# Fitting a Helical Minibinder to the Protease Prp

The target was the ribosomal processing cysteine protease Prp from an unclassified Candidatus Arthromitus; the sequence used may be one domain of it. Enzymes of this family trim a ribosomal protein in certain bacteria. The binder was a 72-residue helical minibinder.

Target sequence: MINVELIYNEDKLFGFKVYGHSGYDVSGRDIVCAAVSSVTQSVIVGLDKVICNKFYLRIDNKKPLIHVDVSNYNEEDMEKAQILLQTFKYTLKELVDEYKDYVKIEMKEDKKDEI

Starting binder sequence: NSYLKLQFLQAHAGMSGDPEVEALVERLANAKKSERKEILRELIRVAEEKGMAYAAFLAQEILADGGDFDPQ

Every structure was computed, and so was every change in binding, which reflects how a structure prediction model scored each variant's interface; nothing was measured.

## The site and the starting contacts

The target's site combined helix residues (Cys33, Ala34, Ser37, Ser38, Gln41, Ile44), strand residues (among them Val18, Leu57, Ile59 and Ile66) and loop residues (His21, Asn61, Pro64). It was greasy in places and polar in others.

Most of the starting binder's contacts came from its helix 1. There Gln7 lay against the target's Ile59, Phe8 against Gln41, Ile44 and Val45, Gln10 against Asn61, and Ala11 against Ile66. His12 hydrogen-bonded to Ser37, the backbone of Gly14 to His21, and Met15 touched Ile2 and Cys33. From the binder's helix 4, Tyr54 reached Ser37, Ser38 and Gln41, with a hydrogen bond to Gln41.

## Helix 1 along Ile59, Pro64 and Cys33

Ala11Val/Ser16Val/Ala56Val altered two positions on helix 1 and one on helix 4. The variant was predicted to stabilize the complex and became the working design. Ala11 had touched only the target's Ile66; Val11 also reached Ile59 and Pro64. Ser16 had made little contact, whereas Val16 packed against Cys33. Residue 56 touched nothing on the target in either form. The added nonpolar surface probably helped, though the three changes were never separated.

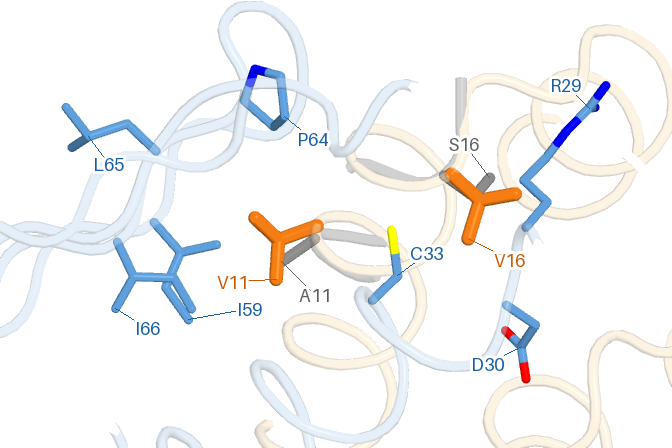
Close-up of Ala11Val and Ser16Val, with the old side chains in gray, the new ones in orange and target residues including Cys33, Ile59, Pro64 and Ile66 in blue. Dashes in these pictures mark polar contacts in a single prediction; a bond that most other predictions lack is treated as absent in the text.

Gln7Arg/His12Tyr/Val16Tyr changed three helix 1 residues. Predicted binding was weaker, so the working design stood. Arg7 kept the contact with the target's Ile59 and added a side-chain hydrogen bond to its backbone. Tyr12 gave up the hydrogen bond to Ser37 for one to Asp30, and Tyr16 spread over Arg29, Asp30 and Cys33. Meanwhile the binder's Phe8 lost Ile59. New polar contacts may not have repaid those losses, but no single change can be blamed.

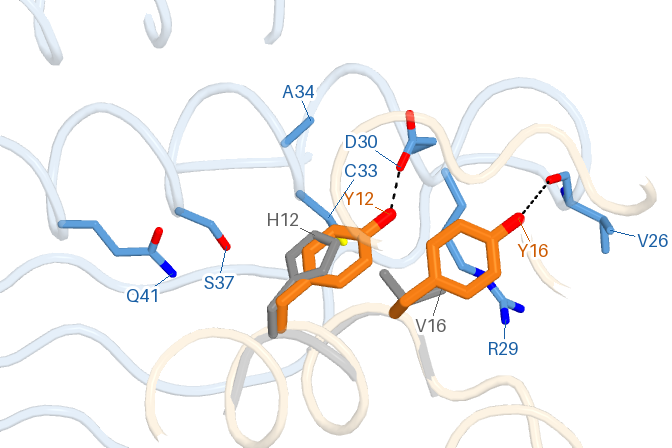
Close-up of His12Tyr and Val16Tyr near the target's Arg29, Asp30, Cys33 and Ser37.

Val11Leu made one helix 1 side chain longer. This variant scored below the working design, which was kept. Leu11 still met the target's Pro64 and Ile66 and gained Leu65, but it lost Ile59. Phe8 also lost Ile59, and Tyr54 lost its packing on Gln41. The larger side chain probably fitted less well, even though it was just as nonpolar.

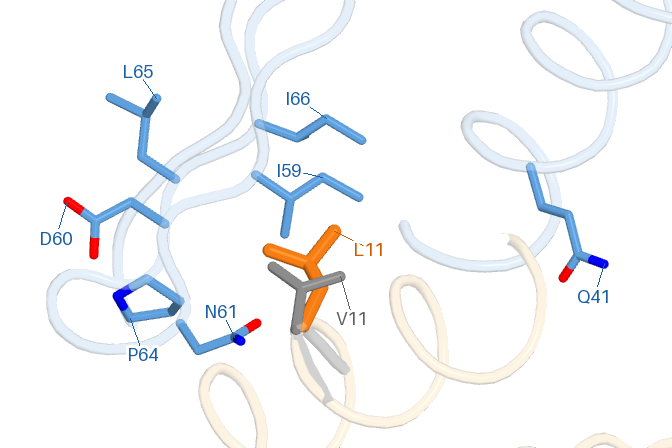
Close-up of Val11Leu beside the target's Ile59, Pro64, Leu65 and Ile66.

## Helix 4, Met15 and the loop at residue 52

Gln60Arg placed a positive charge on helix 4. Predicted binding was essentially unchanged, and the working design was not replaced. Neither side chain had a steady contact with the target, which fits the flat result.

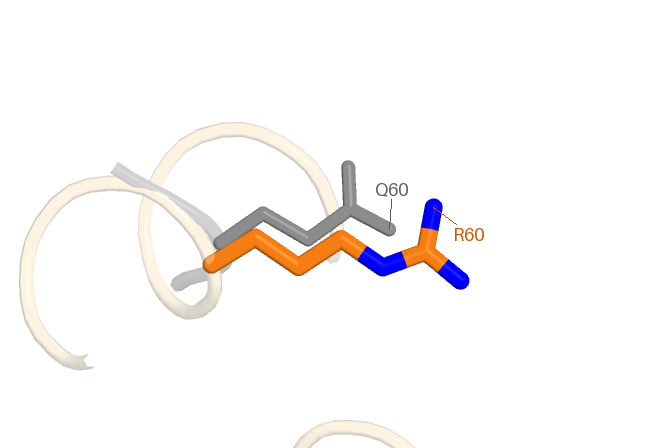
Close-up of Gln60Arg, where no target residue is close enough to be drawn.

Met15Ile swapped a long, flexible side chain on helix 1 for a branched one. It was predicted to destabilize the complex severely and was not carried forward. Met15 had packed against the target's Val18 and Pro64. Ile15 kept Pro64, picked up Ile2 and Cys33, and hydrogen-bonded to His21 through its backbone, yet lost Val18. Tyr54 lost its packing on Gln41 as well. The branched shape may have suited the site poorly, but the tally of contacts alone does not account for so large a drop.

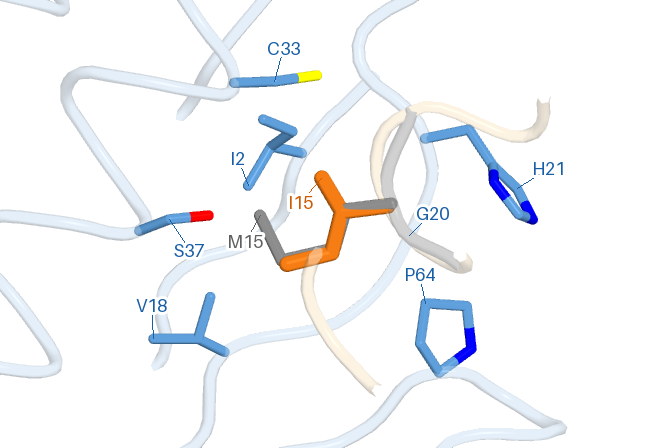
Close-up of Met15Ile among target residues including Ile2, Val18, Cys33 and Pro64.

Met52Ser put a small polar residue in the loop before helix 4. The variant scored below the working design, which stayed in place. Met52 had made only slight contact with the target's Asp30, while Ser52 packed against Gly28. Tyr54, two residues along, lost its packing on Gln41, so the loss may have been partly indirect.

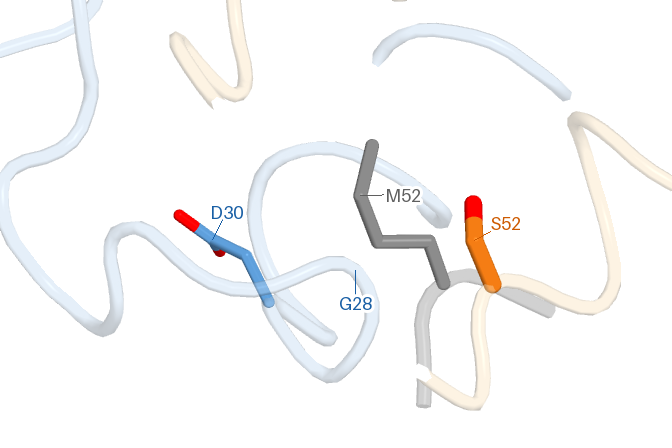
Close-up of Met52Ser near the target's Gly28 and Asp30.

## Phe8, Gly14 and Met15 on helix 1

Phe8Asn replaced an aromatic side chain on helix 1 with a small polar one. Predicted binding was far weaker, and the change was dropped. Phe8 had packed against the target's Gln41, Ile44 and Ile59; the model could not place Asn8 with confidence. A likely reason is that a polar side chain could not replace the ring's nonpolar contact with the two isoleucines.

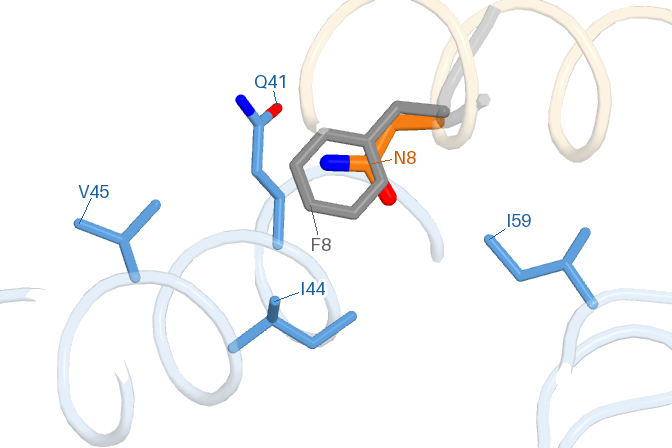
Close-up of Phe8Asn near the target's Gln41, Ile44, Val45 and Ile59.

Gly14Asn/Leu58Phe changed helix 1 and helix 4 together. The pair scored far below the working design, which remained. Asn14 kept the backbone hydrogen bond to the target's His21, and its side chain added hydrogen bonds to His21 and to the backbone of Asn61, plus packing on Pro64. Phe58 packed against Gln41, but Tyr54 lost its hydrogen bond to that residue. More contacts did not mean a better prediction here, and the two changes cannot be told apart.

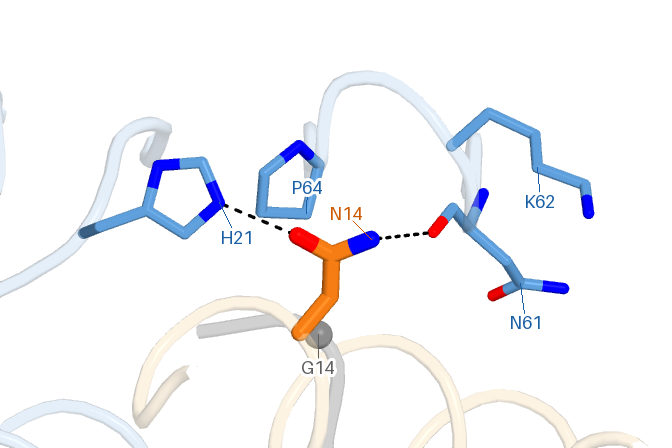
Close-up of Gly14Asn beside the target's His21, Asn61, Lys62 and Pro64.

Met15Ser returned to the position tested with isoleucine, this time with a short polar side chain. It was predicted to destabilize the complex by a wide margin, and Met15 was retained. In place of packing on the target's Val18 and Pro64, Ser15 made only faint contacts around Gly20, His21, Ser22, Cys33 and Pro64. It was probably too small and too polar to fill methionine's place.

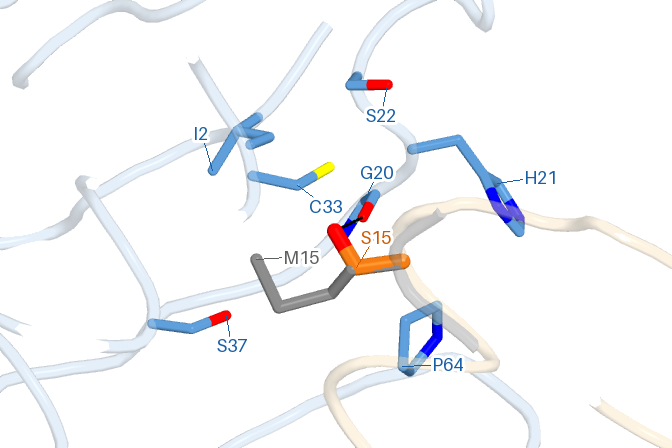
Close-up of Met15Ser among target residues including His21, Cys33 and Pro64.

Gly14Ala added a single methyl group to helix 1. Predicted binding was stronger, and this variant became the working design. The backbone hydrogen bond to the target's His21 remained, Ala14 now packed against Pro64, and the neighboring Met15 gained Ile66. A small nonpolar group apparently found room here.

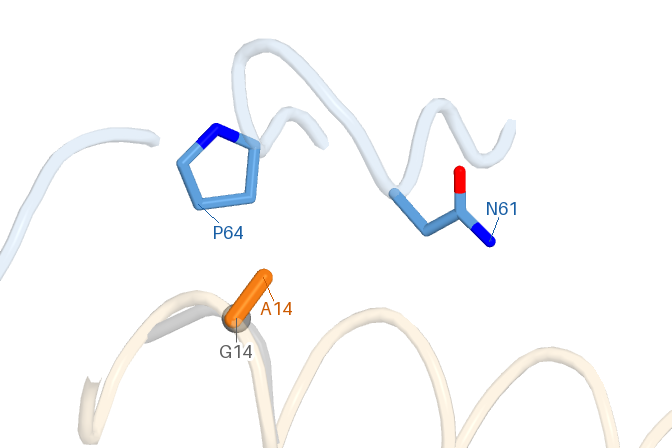
Close-up of Gly14Ala near the target's Asn61 and Pro64.

## The start of helix 1, the residue 51 loop and Tyr54

Leu4Phe/Gln7Phe brought two aromatic rings to the start of helix 1. The variant scored far below the working design, which was kept. Phe4 packed against the target's Asp48 and Leu57, where Leu4 had made little contact, and Phe7 held on to Ile59. In exchange, Phe8 lost Ile59 and Met15 lost Ile66. The added bulk may have disturbed better-placed neighbors, though the two changes were not separated.

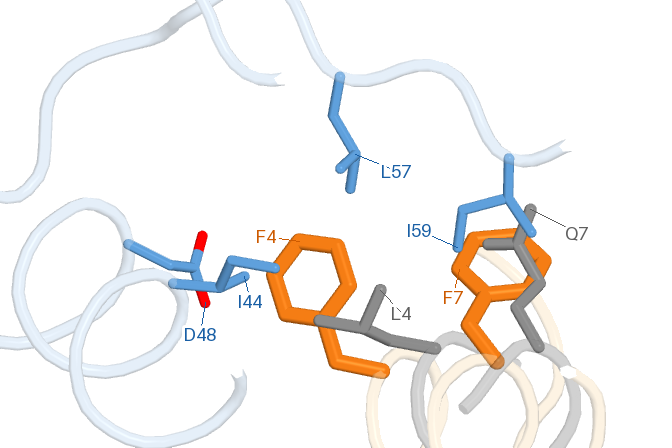
Close-up of Leu4Phe and Gln7Phe near the target's Ile44, Asp48, Leu57 and Ile59.

Phe8Lys gave position 8 a charged side chain. It was predicted to destabilize the complex strongly and was set aside. As with asparagine, the contacts with the target's Gln41, Ile44 and Ile59 gave way to a side chain the model could not place confidently. A positive charge is a poor substitute for a ring against isoleucines.

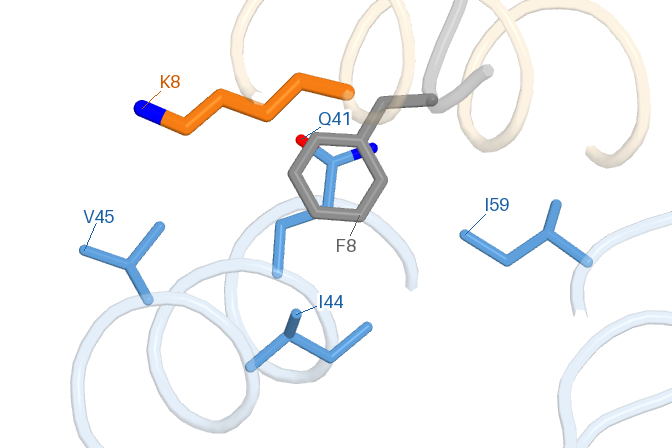
Close-up of Phe8Lys near the target's Gln41, Ile44, Val45 and Ile59.

Gln7Asn/Gly51Trp joined a shortened helix 1 side chain to a bulky ring in the loop before helix 4. Predicted binding was much weaker, and neither change was kept. Asn7 still packed against the target's Ile59, and Trp51 made only slight contact with Gly28. The contacts do not explain the size of the drop, nor which change caused it.

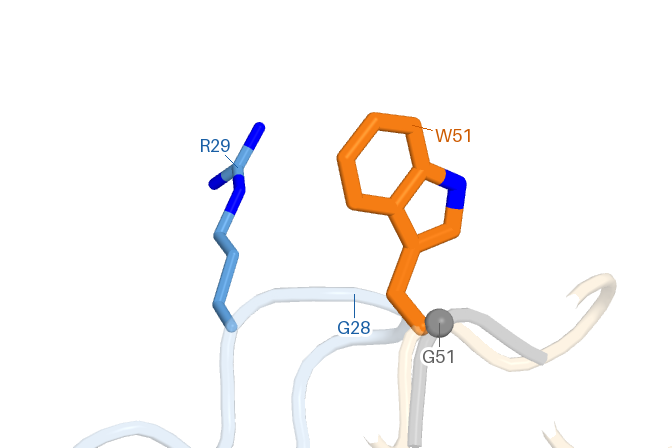
Close-up of Gly51Trp near the target's Gly28 and Arg29.

Gln7Glu exchanged a neutral side chain for a negatively charged one of similar size. It scored level with the working design, which was left as it was. Glu7 kept the packing on the target's Ile59, so the similar size may have mattered more than the charge.

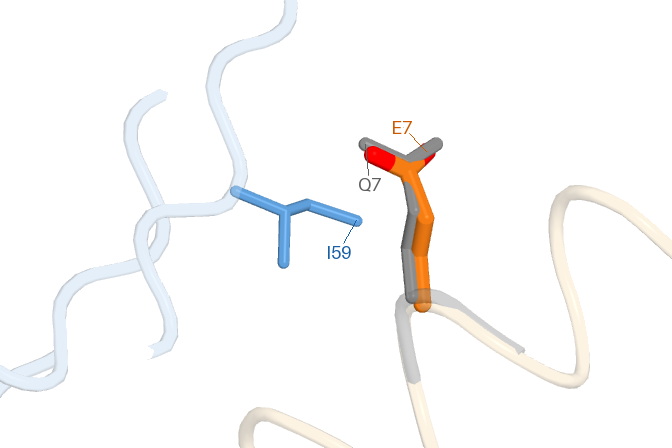
Close-up of Gln7Glu beside the target's Ile59.

Gln7Leu/Ala14Ile/Tyr54Phe altered two helix 1 positions and one on helix 4. The combination was predicted to destabilize the complex greatly, and the working design stood. Leu7 kept the target's Ile59. Ile14 kept the backbone hydrogen bond to His21 but moved its packing from Pro64 to Asn61, while Met15 lost Val18 and Pro64. Phe54 lacked tyrosine's hydroxyl and lost both the hydrogen bond to and the packing on Gln41. Any of these could have contributed.

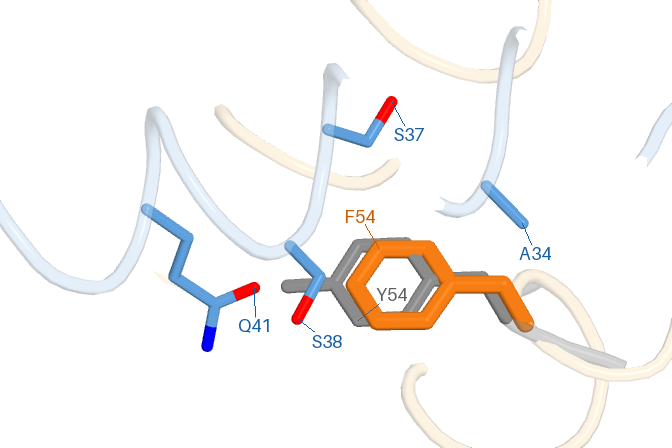
Close-up of Tyr54Phe near the target's Ala34, Ser37, Ser38 and Gln41.

## Helices 3 and 4 away from the target, and helix 1 again

Phe57Ser/Gln60Arg made helix 4 more polar at two positions. The variant was predicted to stabilize the complex and became the working design. None of the four side chains, old or new, had a steady contact with the target, so the contacts offer no explanation. Gln60Arg alone had been neutral in an earlier background, which hints that Phe57Ser mattered more without proving it.

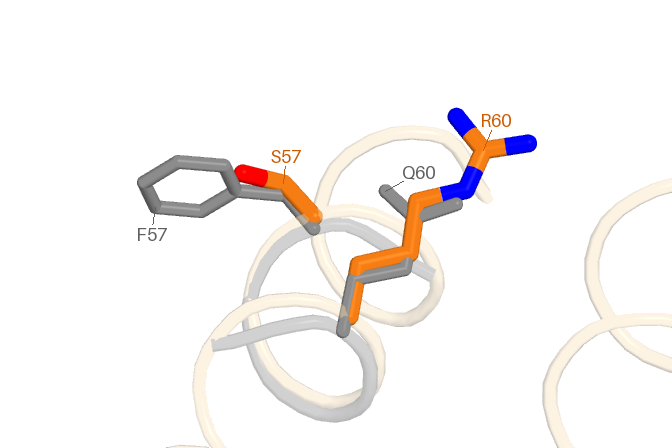
Close-up of Phe57Ser and Gln60Arg, where no target residue is close enough to be drawn.

Phe8Trp/Val16Asp paired a larger ring with a negative charge, both on helix 1. Predicted binding was far weaker, and the working design was unchanged. Trp8 held the target's Gln41 and Ile44 but exchanged Ile59 for Ile66. Asp16 gave up Cys33 for a salt bridge with Arg29, and it sat near the like-charged Asp30. That repulsion may have hurt, but the ring's share is unknown.

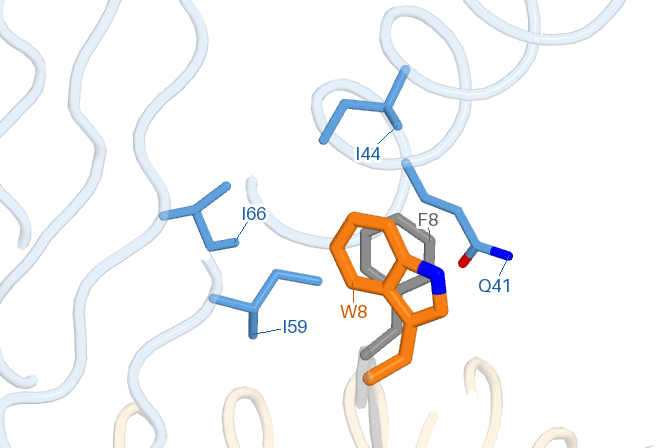
Close-up of Phe8Trp near the target's Gln41, Ile44, Ile59 and Ile66.

Ala47Leu enlarged a nonpolar side chain on helix 3. Predicted binding was stronger, and the variant became the working design. Neither residue had a steady contact with the target, so the gain must have been indirect, and the contacts do not show how.

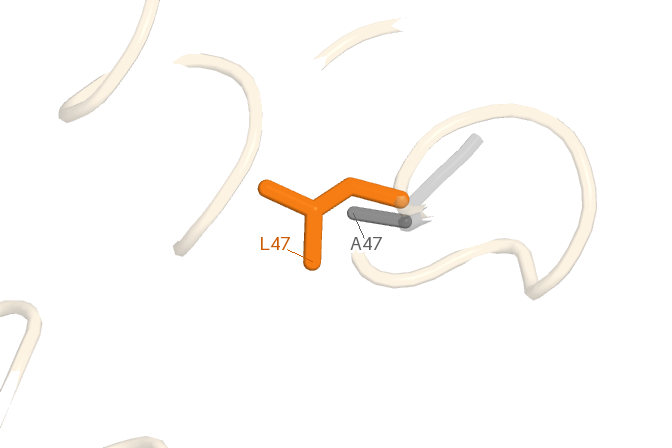
Close-up of Ala47Leu, where no target residue is close enough to be drawn.

Leu4Lys/Gly17Met/Leu58Ile touched helix 1, the loop after it and helix 4. The variant scored far below the working design and was rejected. Lys4 packed against the target's Leu57 and Met17 against His21, while Ile58, like Leu58, made little contact with Gln41. Met15 lost Ile66. That loss may have contributed, but the three changes were not tested apart.

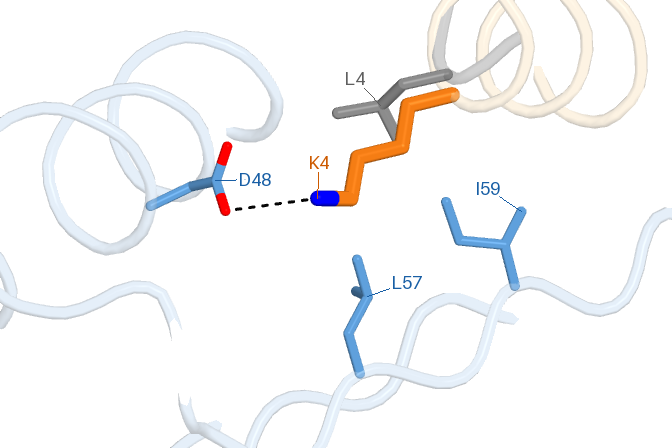
Close-up of Leu4Lys near the target's Asp48, Leu57 and Ile59.

The best design overall was therefore the one carrying Ala47Leu on top of the earlier accepted changes. Its predicted binding was far stronger than the starting design's, and its interface was modelled with confidence.

Best binder sequence: NSYLKLQFLQVHAAMVGDPEVEALVERLANAKKSERKEILRELIRVLEEKGMAYAVSLAREILADGGDFDPQ

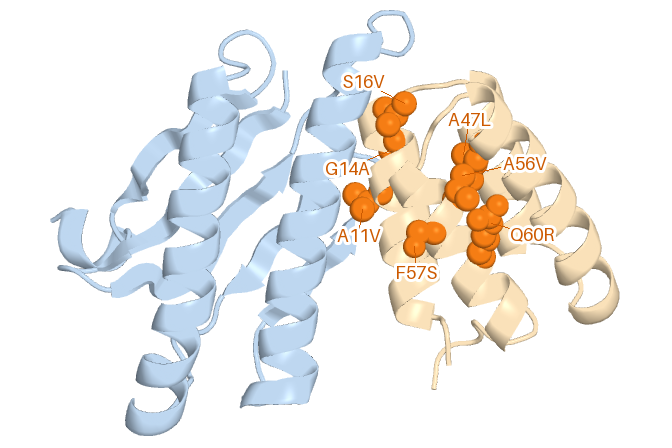
The whole complex, with the target in pale blue, the binder in pale orange and the side chains that differ from the start as orange spheres.

## What this target wants from a binder

The predictions favor a mostly nonpolar helix 1 with a few well-placed polar groups. Position 8 is the clearest case: they favor phenylalanine against the target's Gln41, Ile44 and Ile59. Asparagine and lysine each failed there alone, and tryptophan fared badly alongside another change. Position 15 favors methionine, long and flexible, over isoleucine or serine.

Size matters nearby. Position 14 favors alanine over glycine, while asparagine and isoleucine appeared only in combinations that scored poorly. Position 11 favors valine over leucine beside Ile59, Pro64 and Ile66. At position 16, valine against Cys33 came with a gain, and tyrosine and aspartate with losses, always in company.

Polar contacts also have a place. Keeping His12 near the target's Ser37 and Tyr54 near Gln41 is the cautious choice, although their replacements were tested only in combinations. Position 7 accepts glutamine or glutamate against Ile59; its other replacements were never tested alone.

Away from the target, Ala47Leu helped in the predictions, as did Phe57Ser with Gln60Arg, for reasons the contacts do not reveal. What to avoid is polar or charged replacement of Phe8, loss of Met15, and the assumption that more contacts mean stronger predicted binding.